Biochemist: The target is RWD domain-containing protein 4 from Cimicomorpha, possibly just one domain of it: MDEQEEEREVVMAIYDGDPAFHQLTPVTYQYKYGEDGDPKSFLIELSWTENYPNEAPSFNMDTFYNKHVSDSVKKKISGYLKQEAENLKGFAMTYSLFEGVKEKLDDFLADAEATETVAVTDVAEEKDEERWFRLISEEANL

The starting design is a 74-residue minibinder: QEEEEEERRGRGREYRQRRRRRREKLRKIYRFLAKRMAKWAQEPDPARREHVLRYLLRLAEKYMELMEEAARQQ

Computed backbone of the complex, before any changes:
Amino acid sequence: MDEQEEEREVVMAIYDGDPAFHQLTPVTYQYKYGEDGDPKSFLIELSWTENYPNEAPSFNMDTFYNKHVSDSVKKKISGYLKQEAENLKGFAMTYSLFEGVKEKLDDFLADAEATETVAVTDVAEEKDEERWFRLISEEANL
Amino acid sequence: QEEEEEERRGRGREYRQRRRRRREKLRKIYRFLAKRMAKWAQEPDPARREHVLRYLLRLAEKYMELMEEAARQQ
């Protein structure tokens, strides 16, 4: 079994039941960050090339879902993804890339918020606490 | 009564199938992790070893999380 088939099986198993994850083709995957309708949500599309994982996958931040995402935020996320992919060449990296973006999500979005307007910051703090509570609530522990 | 027994048998078969699929998923993840650990052990560049190790630890933590979830759903 080649490395792409092994990773495909594992990625599909890891994200089984996760509504943020979507496989478009055997080599193209998407992950949504944030909730649908949330102005801060965005989607990353990742496609394996023929030589993947010995070369980086291609990344697409210009899908229609991301039309509200600033070029500055897209550039930061793509830069992070390209740098991590370089560090992980030779190893299956799809799970690491999607989770790495999740870990840095607030950093990517905080820069965009600071550039647009200061007044929005006060509202986001309370909403983040409610979102965090729901995501890791007692239902996730069940 | 016969209909209730047949329904119970169907639910039991579906439960066993879900448990089998979960075990197969976990086995695939474990084998995948083990293969990458072996490959990581051969990586000579210290910076790359560190980056790859972070990835493998993330995957191992996810594996343990899925193991714990499977144990709760038995």

How does it sit?

Structural biologist: Two helices make the contacts. On the first, Phe32 lies against the target's Glu6, Glu7, Val10 and Ala92, flanked by basic residues that pair with target carboxylates. The second follows the target from Asn87 to Glu103. All structures and binding effects here are model predictions, not experimental findings.

Biochemist: Is a binder mutant with Arg36Gln and Arg48Asp harmful or helpful?

Structural biologist: Harmful, the prediction says. On the first helix, position 36 trades a salt bridge with the target's Glu6 for a hydrogen bond to its Ala92 backbone. On the second, position 48 loses its bonds to the target's Asn87 and Lys89 backbone. Removing positive charge probably suits this acidic surface poorly.

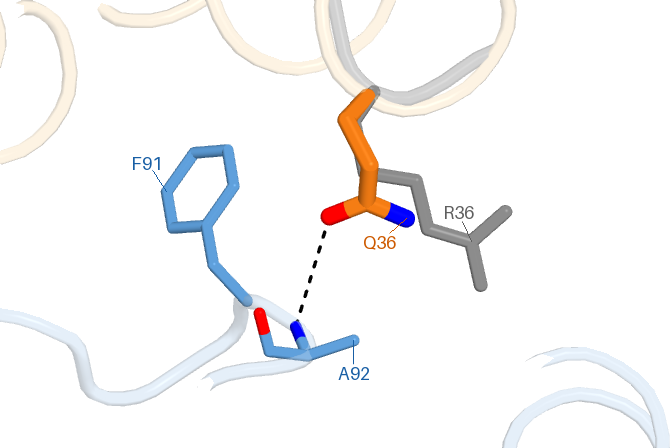
Arg36Gln near target Phe91 and Ala92, with the old side chain gray, the new one orange and target residues blue. Here and below, any dashes link polar atoms that lie close in one sampled model; the text follows the consensus of the predictions, so the two can differ.

Biochemist: Would you expect Lys25Tyr with Phe32Met to help the binder engage?

Structural biologist: No, it should hinder engagement, so neither swap stays. Tyr25, on the first helix, replaces a salt bridge to the target's Asp16 with a hydrogen bond and packing. Met32 keeps all of phenylalanine's partners, but a flexible chain may fill that space less well than a ring.

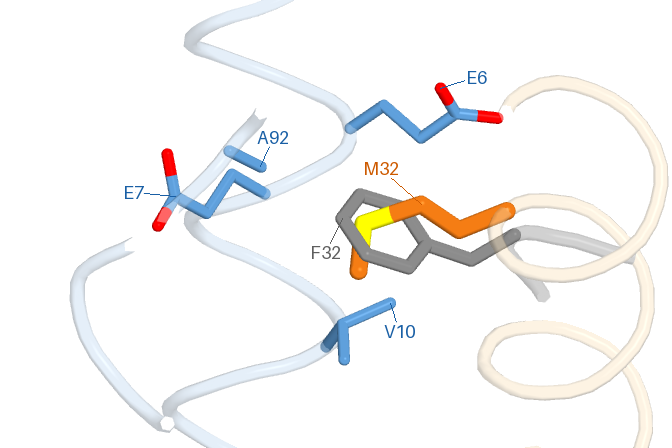
Phe32Met beside target Glu6, Glu7, Val10 and Ala92.

Biochemist: Assume Phe32Ile and His51Ser are introduced. Is binding predicted to drop?

Structural biologist: Yes, sharply. The shorter, branched Ile32 no longer reaches the target's Glu7 or Ala92, and the binder's Tyr55 also loses Ala92. On the second helix, Ser51 gives up histidine's hydrogen bond to target Asn87 and touches Leu88 instead.

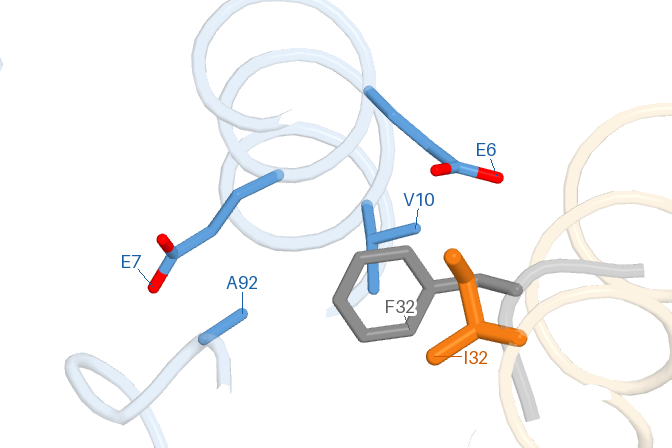
Phe32Ile with target Glu6, Glu7, Val10 and Ala92.

Biochemist: Does Phe32Lys with His51Gln tend to improve or spoil binding?

Structural biologist: It spoils predicted binding badly. The binder can't be placed reliably, so there are no new contacts to interpret. Putting a charge against the target's nonpolar Val10 and Ala92 may be costly, despite the glutamates nearby.

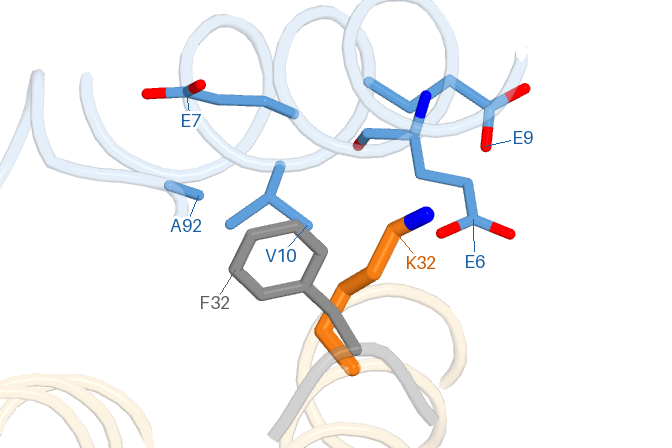
Phe32Lys near target Glu6, Glu7, Glu9, Val10 and Ala92.

Biochemist: Would a Lys28Tyr, Arg58Lys mutant lose its grip?

Structural biologist: No, its predicted grip stays about the same, and the starting design remains the best design so far. Tyr28 extends first-helix packing from the target's Glu9 to Glu6 and Val10. Lys58, on the second helix, keeps the salt bridge to target Glu103 but loses the hydrogen bonds to Ser96. Gains and losses may cancel.

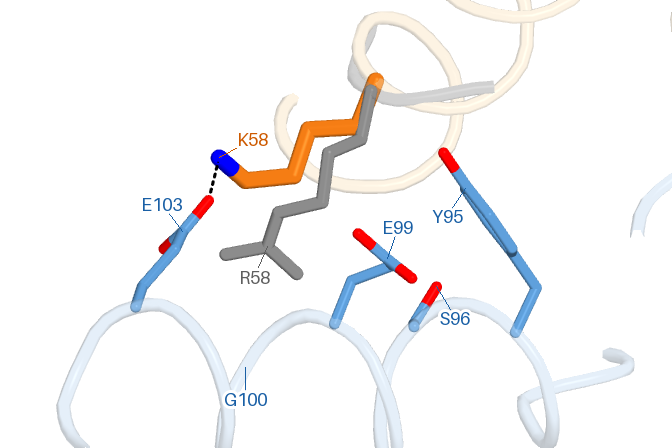
Arg58Lys among target Tyr95, Ser96, Glu99 and Glu103.

Biochemist: Is Lys25Asn with Glu61Arg harmful or helpful?

Structural biologist: Helpful, by prediction, and this becomes the best design so far. Asn25 still touches the target's Ala13 and hydrogen-bonds to Asp16, while the binder's Arg21 takes over the salt bridge to Asp16. Position 61, on the second helix, has no lasting contact before or after, though its new positive charge may favor an acidic target. Either swap could be responsible.

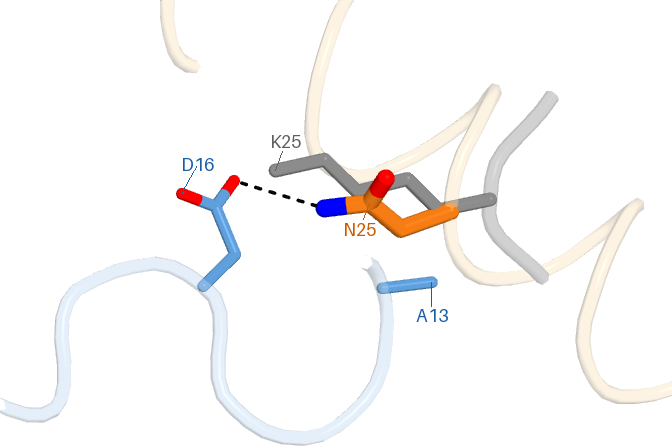
Lys25Asn beside target Ala13 and Asp16.

Biochemist: On that new background, would you expect Phe32Leu with Lys39Met to help?

Structural biologist: No, it should hinder engagement severely. Leu32 loses the target's Glu7. Met39, on the first helix, still rests on target Phe91 but lacks the amino group that bound Glu3 and the Gly90 backbone. The binder shifts, and its Arg36 loses the salt bridge to target Glu6.

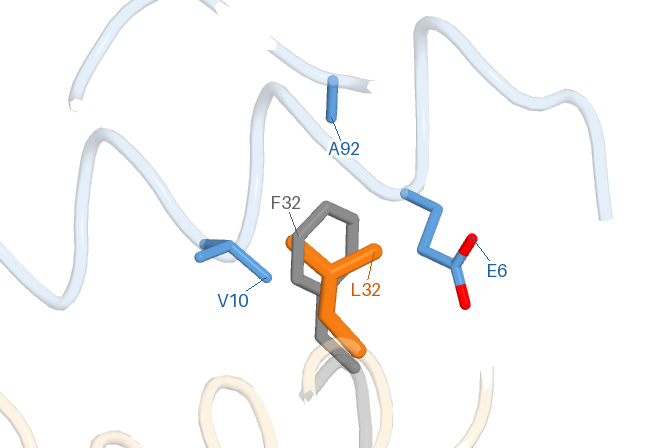
Phe32Leu with target Glu6, Val10 and Ala92.

Biochemist: Assume Arg58Gln and Lys62Arg are introduced. Is binding predicted to drop?

Structural biologist: No, it's predicted to stay about level, so neither is adopted. Gln58 loses the bond to the target's Ser96 but keeps packing on Tyr95 and Glu99, and holds Glu103 by a hydrogen bond instead of a salt bridge. Further along the helix, Arg62 keeps target Tyr95 and loses Ile14. Charge at 58 seems negotiable.

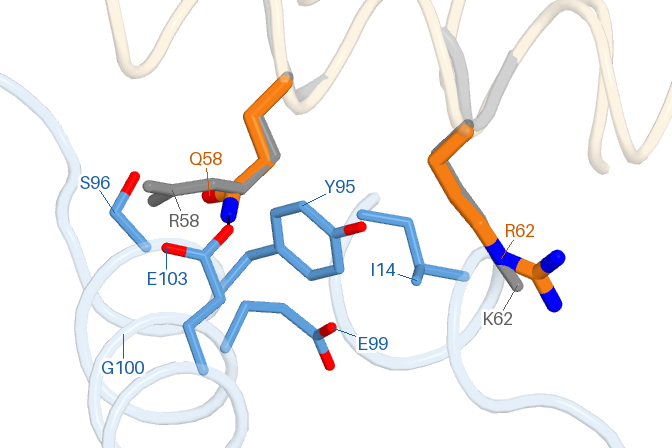
Arg58Gln and Lys62Arg near target Ile14, Tyr95, Ser96, Glu99 and Glu103.

Biochemist: Does Lys35Arg with His51Gln tend to improve or spoil binding?

Structural biologist: It seems to do neither in the model, and isn't kept. Arg35 preserves the first helix's salt bridge to the target's Glu6. Gln51 stays against target Asn87 while losing Leu88 and a hydrogen bond to Glu84. That tolerance points toward Phe32Lys as the trouble in the earlier pairing with His51Gln.

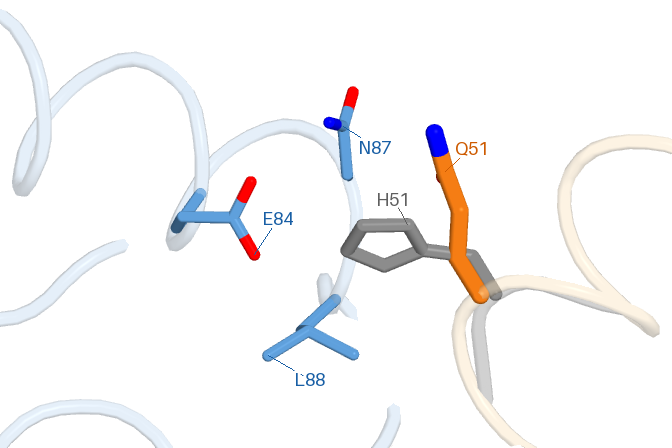
His51Gln near target Glu84, Asn87 and Leu88.

Biochemist: Would a Lys39Trp, His51Lys mutant lose its grip?

Structural biologist: Yes, its predicted grip loosens. Trp39 only grazes the target's Glu3 and Phe91, without the salt bridge or the bond to Gly90. Lys51 hydrogen-bonds to target Asn87 but leaves Glu84 and Leu88. A bulky ring seems a poor substitute for a slender, charged side chain at 39.

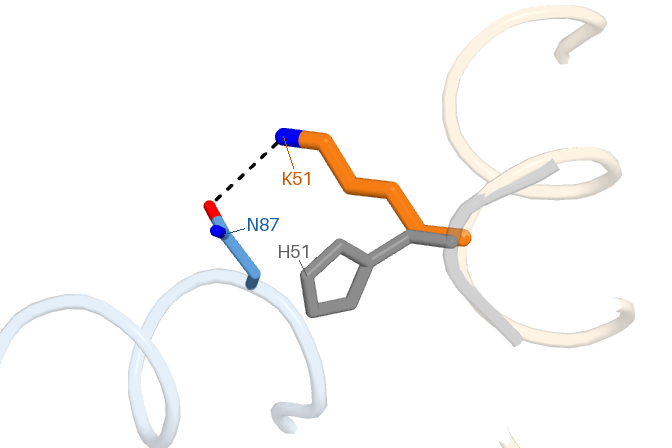
His51Lys beside target Asn87.

Biochemist: Is Arg58Lys with Leu59Ala harmful or helpful?

Structural biologist: Neither, apparently: predicted binding is similar, and the best design so far stands. Lys58 retains only the target's Glu103, and the smaller Ala59 keeps Tyr95 but loses Ile14. New bonds may compensate, from binder Arg31 to target Glu9 and from binder Tyr55 to target Tyr80 and Glu84.

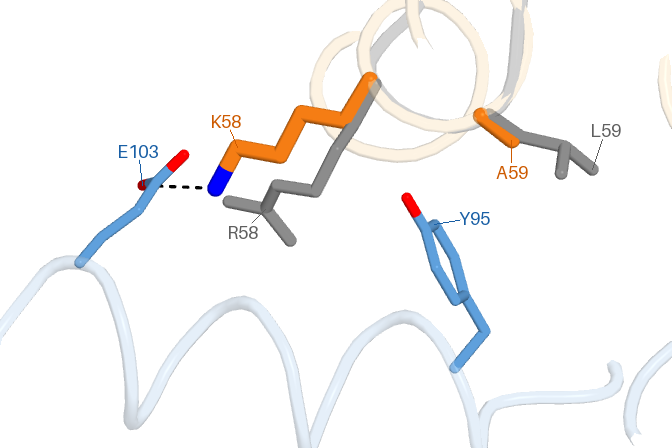
Arg58Lys and Leu59Ala near target Tyr95 and Glu103.

Biochemist: Would you expect Phe32Gln with Arg58Lys to help?

Structural biologist: No, it should hinder engagement. Polar Gln32 loses the target's Glu7 and Ala92, while Lys58 again holds only Glu103. Since the other Arg58Lys mutants stay level, losing the ring is the likelier cause.

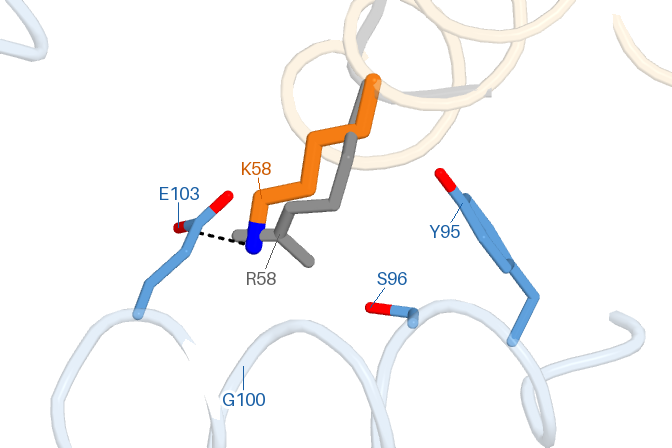
Arg58Lys with target Tyr95, Ser96, Gly100 and Glu103.

Biochemist: Assume Lys28Leu and Trp40Glu are introduced. Is binding predicted to drop?

Structural biologist: Yes, it's predicted to drop. Leu28 keeps the target's Ala13 but loses Glu9. First-helix position 40 only brushes target Phe91 either way. These small contact changes explain little, although both swaps make the binder less positive.

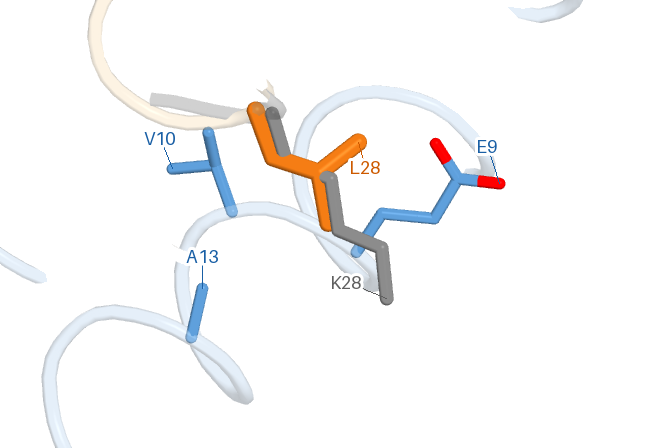
Lys28Leu near target Glu9, Val10 and Ala13.

Biochemist: Does Ile29Val with Arg36Asp tend to improve or spoil binding?

Structural biologist: It tends to spoil it in the model. On the first helix, the shorter Val29 keeps the target's Val10 but no longer reaches Ala13 or Ile14. Asp36 loses the salt bridge to target Glu6 and may be repelled by it.

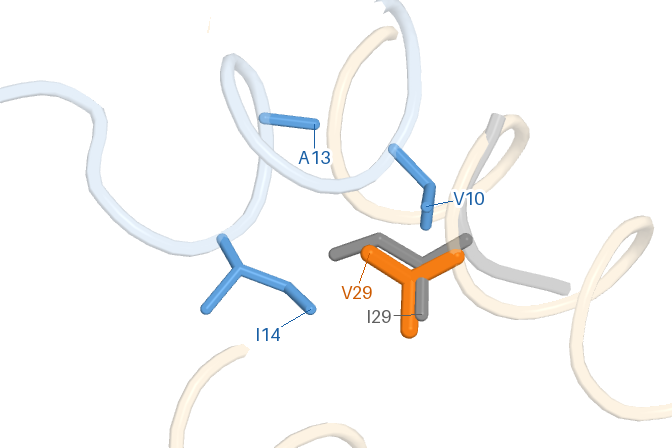
Ile29Val beside target Val10, Ala13 and Ile14.

Biochemist: Would a Leu33Ile, Tyr63Phe mutant lose its grip?

Structural biologist: No, its predicted grip tightens, making it the best design so far. Neither position, on the first and second helix respectively, contacts the target consistently before or after. Elsewhere, binder Arg36 gains target Glu3 and Phe91, and binder Tyr55 gains target Leu88, while Lys28 and Ile29 of the binder lose some packing. The swaps may adjust how the helices sit, but the contacts don't establish that.

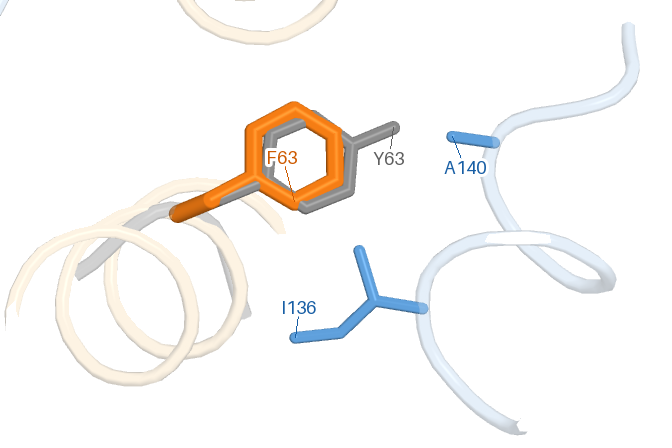
Tyr63Phe with target Ile136 and Ala140.

Biochemist: On top of that, is Met64Asn with Met67Ala harmful or helpful?

Structural biologist: Harmful, as predicted by the model. Both lie on the second helix. Asn64 loses methionine's packing against the target's Trp132, while position 67 has no stable contact either way. A short polar side chain probably complements that aromatic surface poorly.

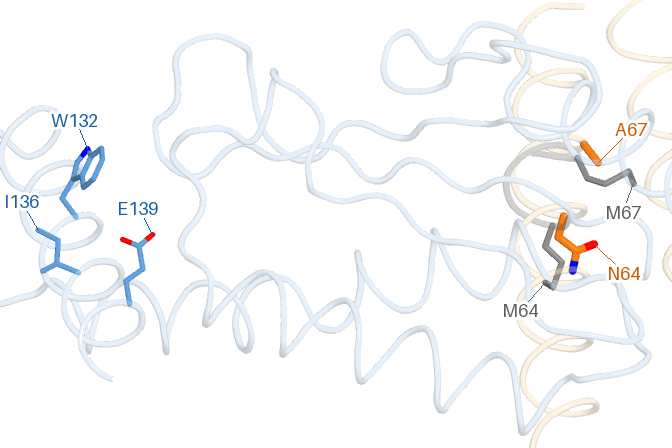
Met64Asn and Met67Ala near target Trp132, Ile136 and Glu139.

Biochemist: Which design is best overall?

Structural biologist: The one carrying Lys25Asn, Leu33Ile, Glu61Arg and Tyr63Phe. Its interface is confidently modelled, and it is predicted to bind better than the start: QEEEEEERRGRGREYRQRRRRRRENLRKIYRFIAKRMAKWAQEPDPARREHVLRYLLRLARKFMELMEEAARQQ

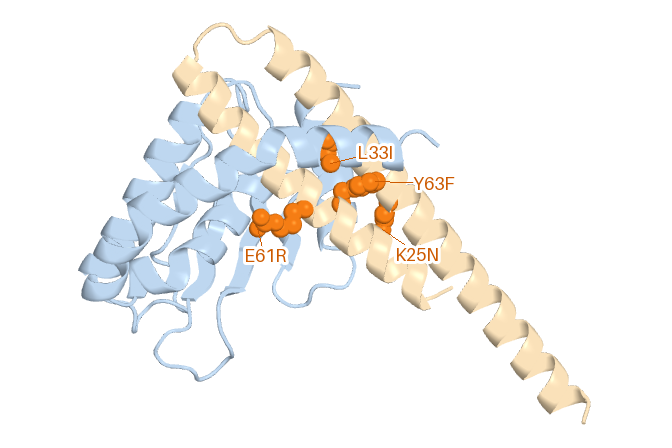
The final complex, with the target pale blue, the binder pale orange and side chains that differ from the start as orange spheres.

Biochemist: So what does this target want from a binder?

Structural biologist: The predictions favor a nonpolar center bordered by positive charge, though paired swaps leave individual contributions uncertain. Keep the binder's Phe32 ring against target Val10 and Ala92, since every mutant replacing it fares worse. Keep Ile29 against target Ala13 and Ile14, Tyr55 against Phe91 and Ala92, and Met64 against Trp132.

Around those, they favor basic side chains at binder positions 35 and 36 for target Glu3 and Glu6, Lys39 and Arg48 for the target backbone from Asn87 to Gly90, and Arg21 with Asn25 for target Asp16. Binder positions 51 and 58 tolerate some other polar residues, and changes outside direct contact can matter too. Avoid adding acidic residues facing the target, removing the charge at 39, or shrinking the nonpolar side chains at 29, 32 and 64.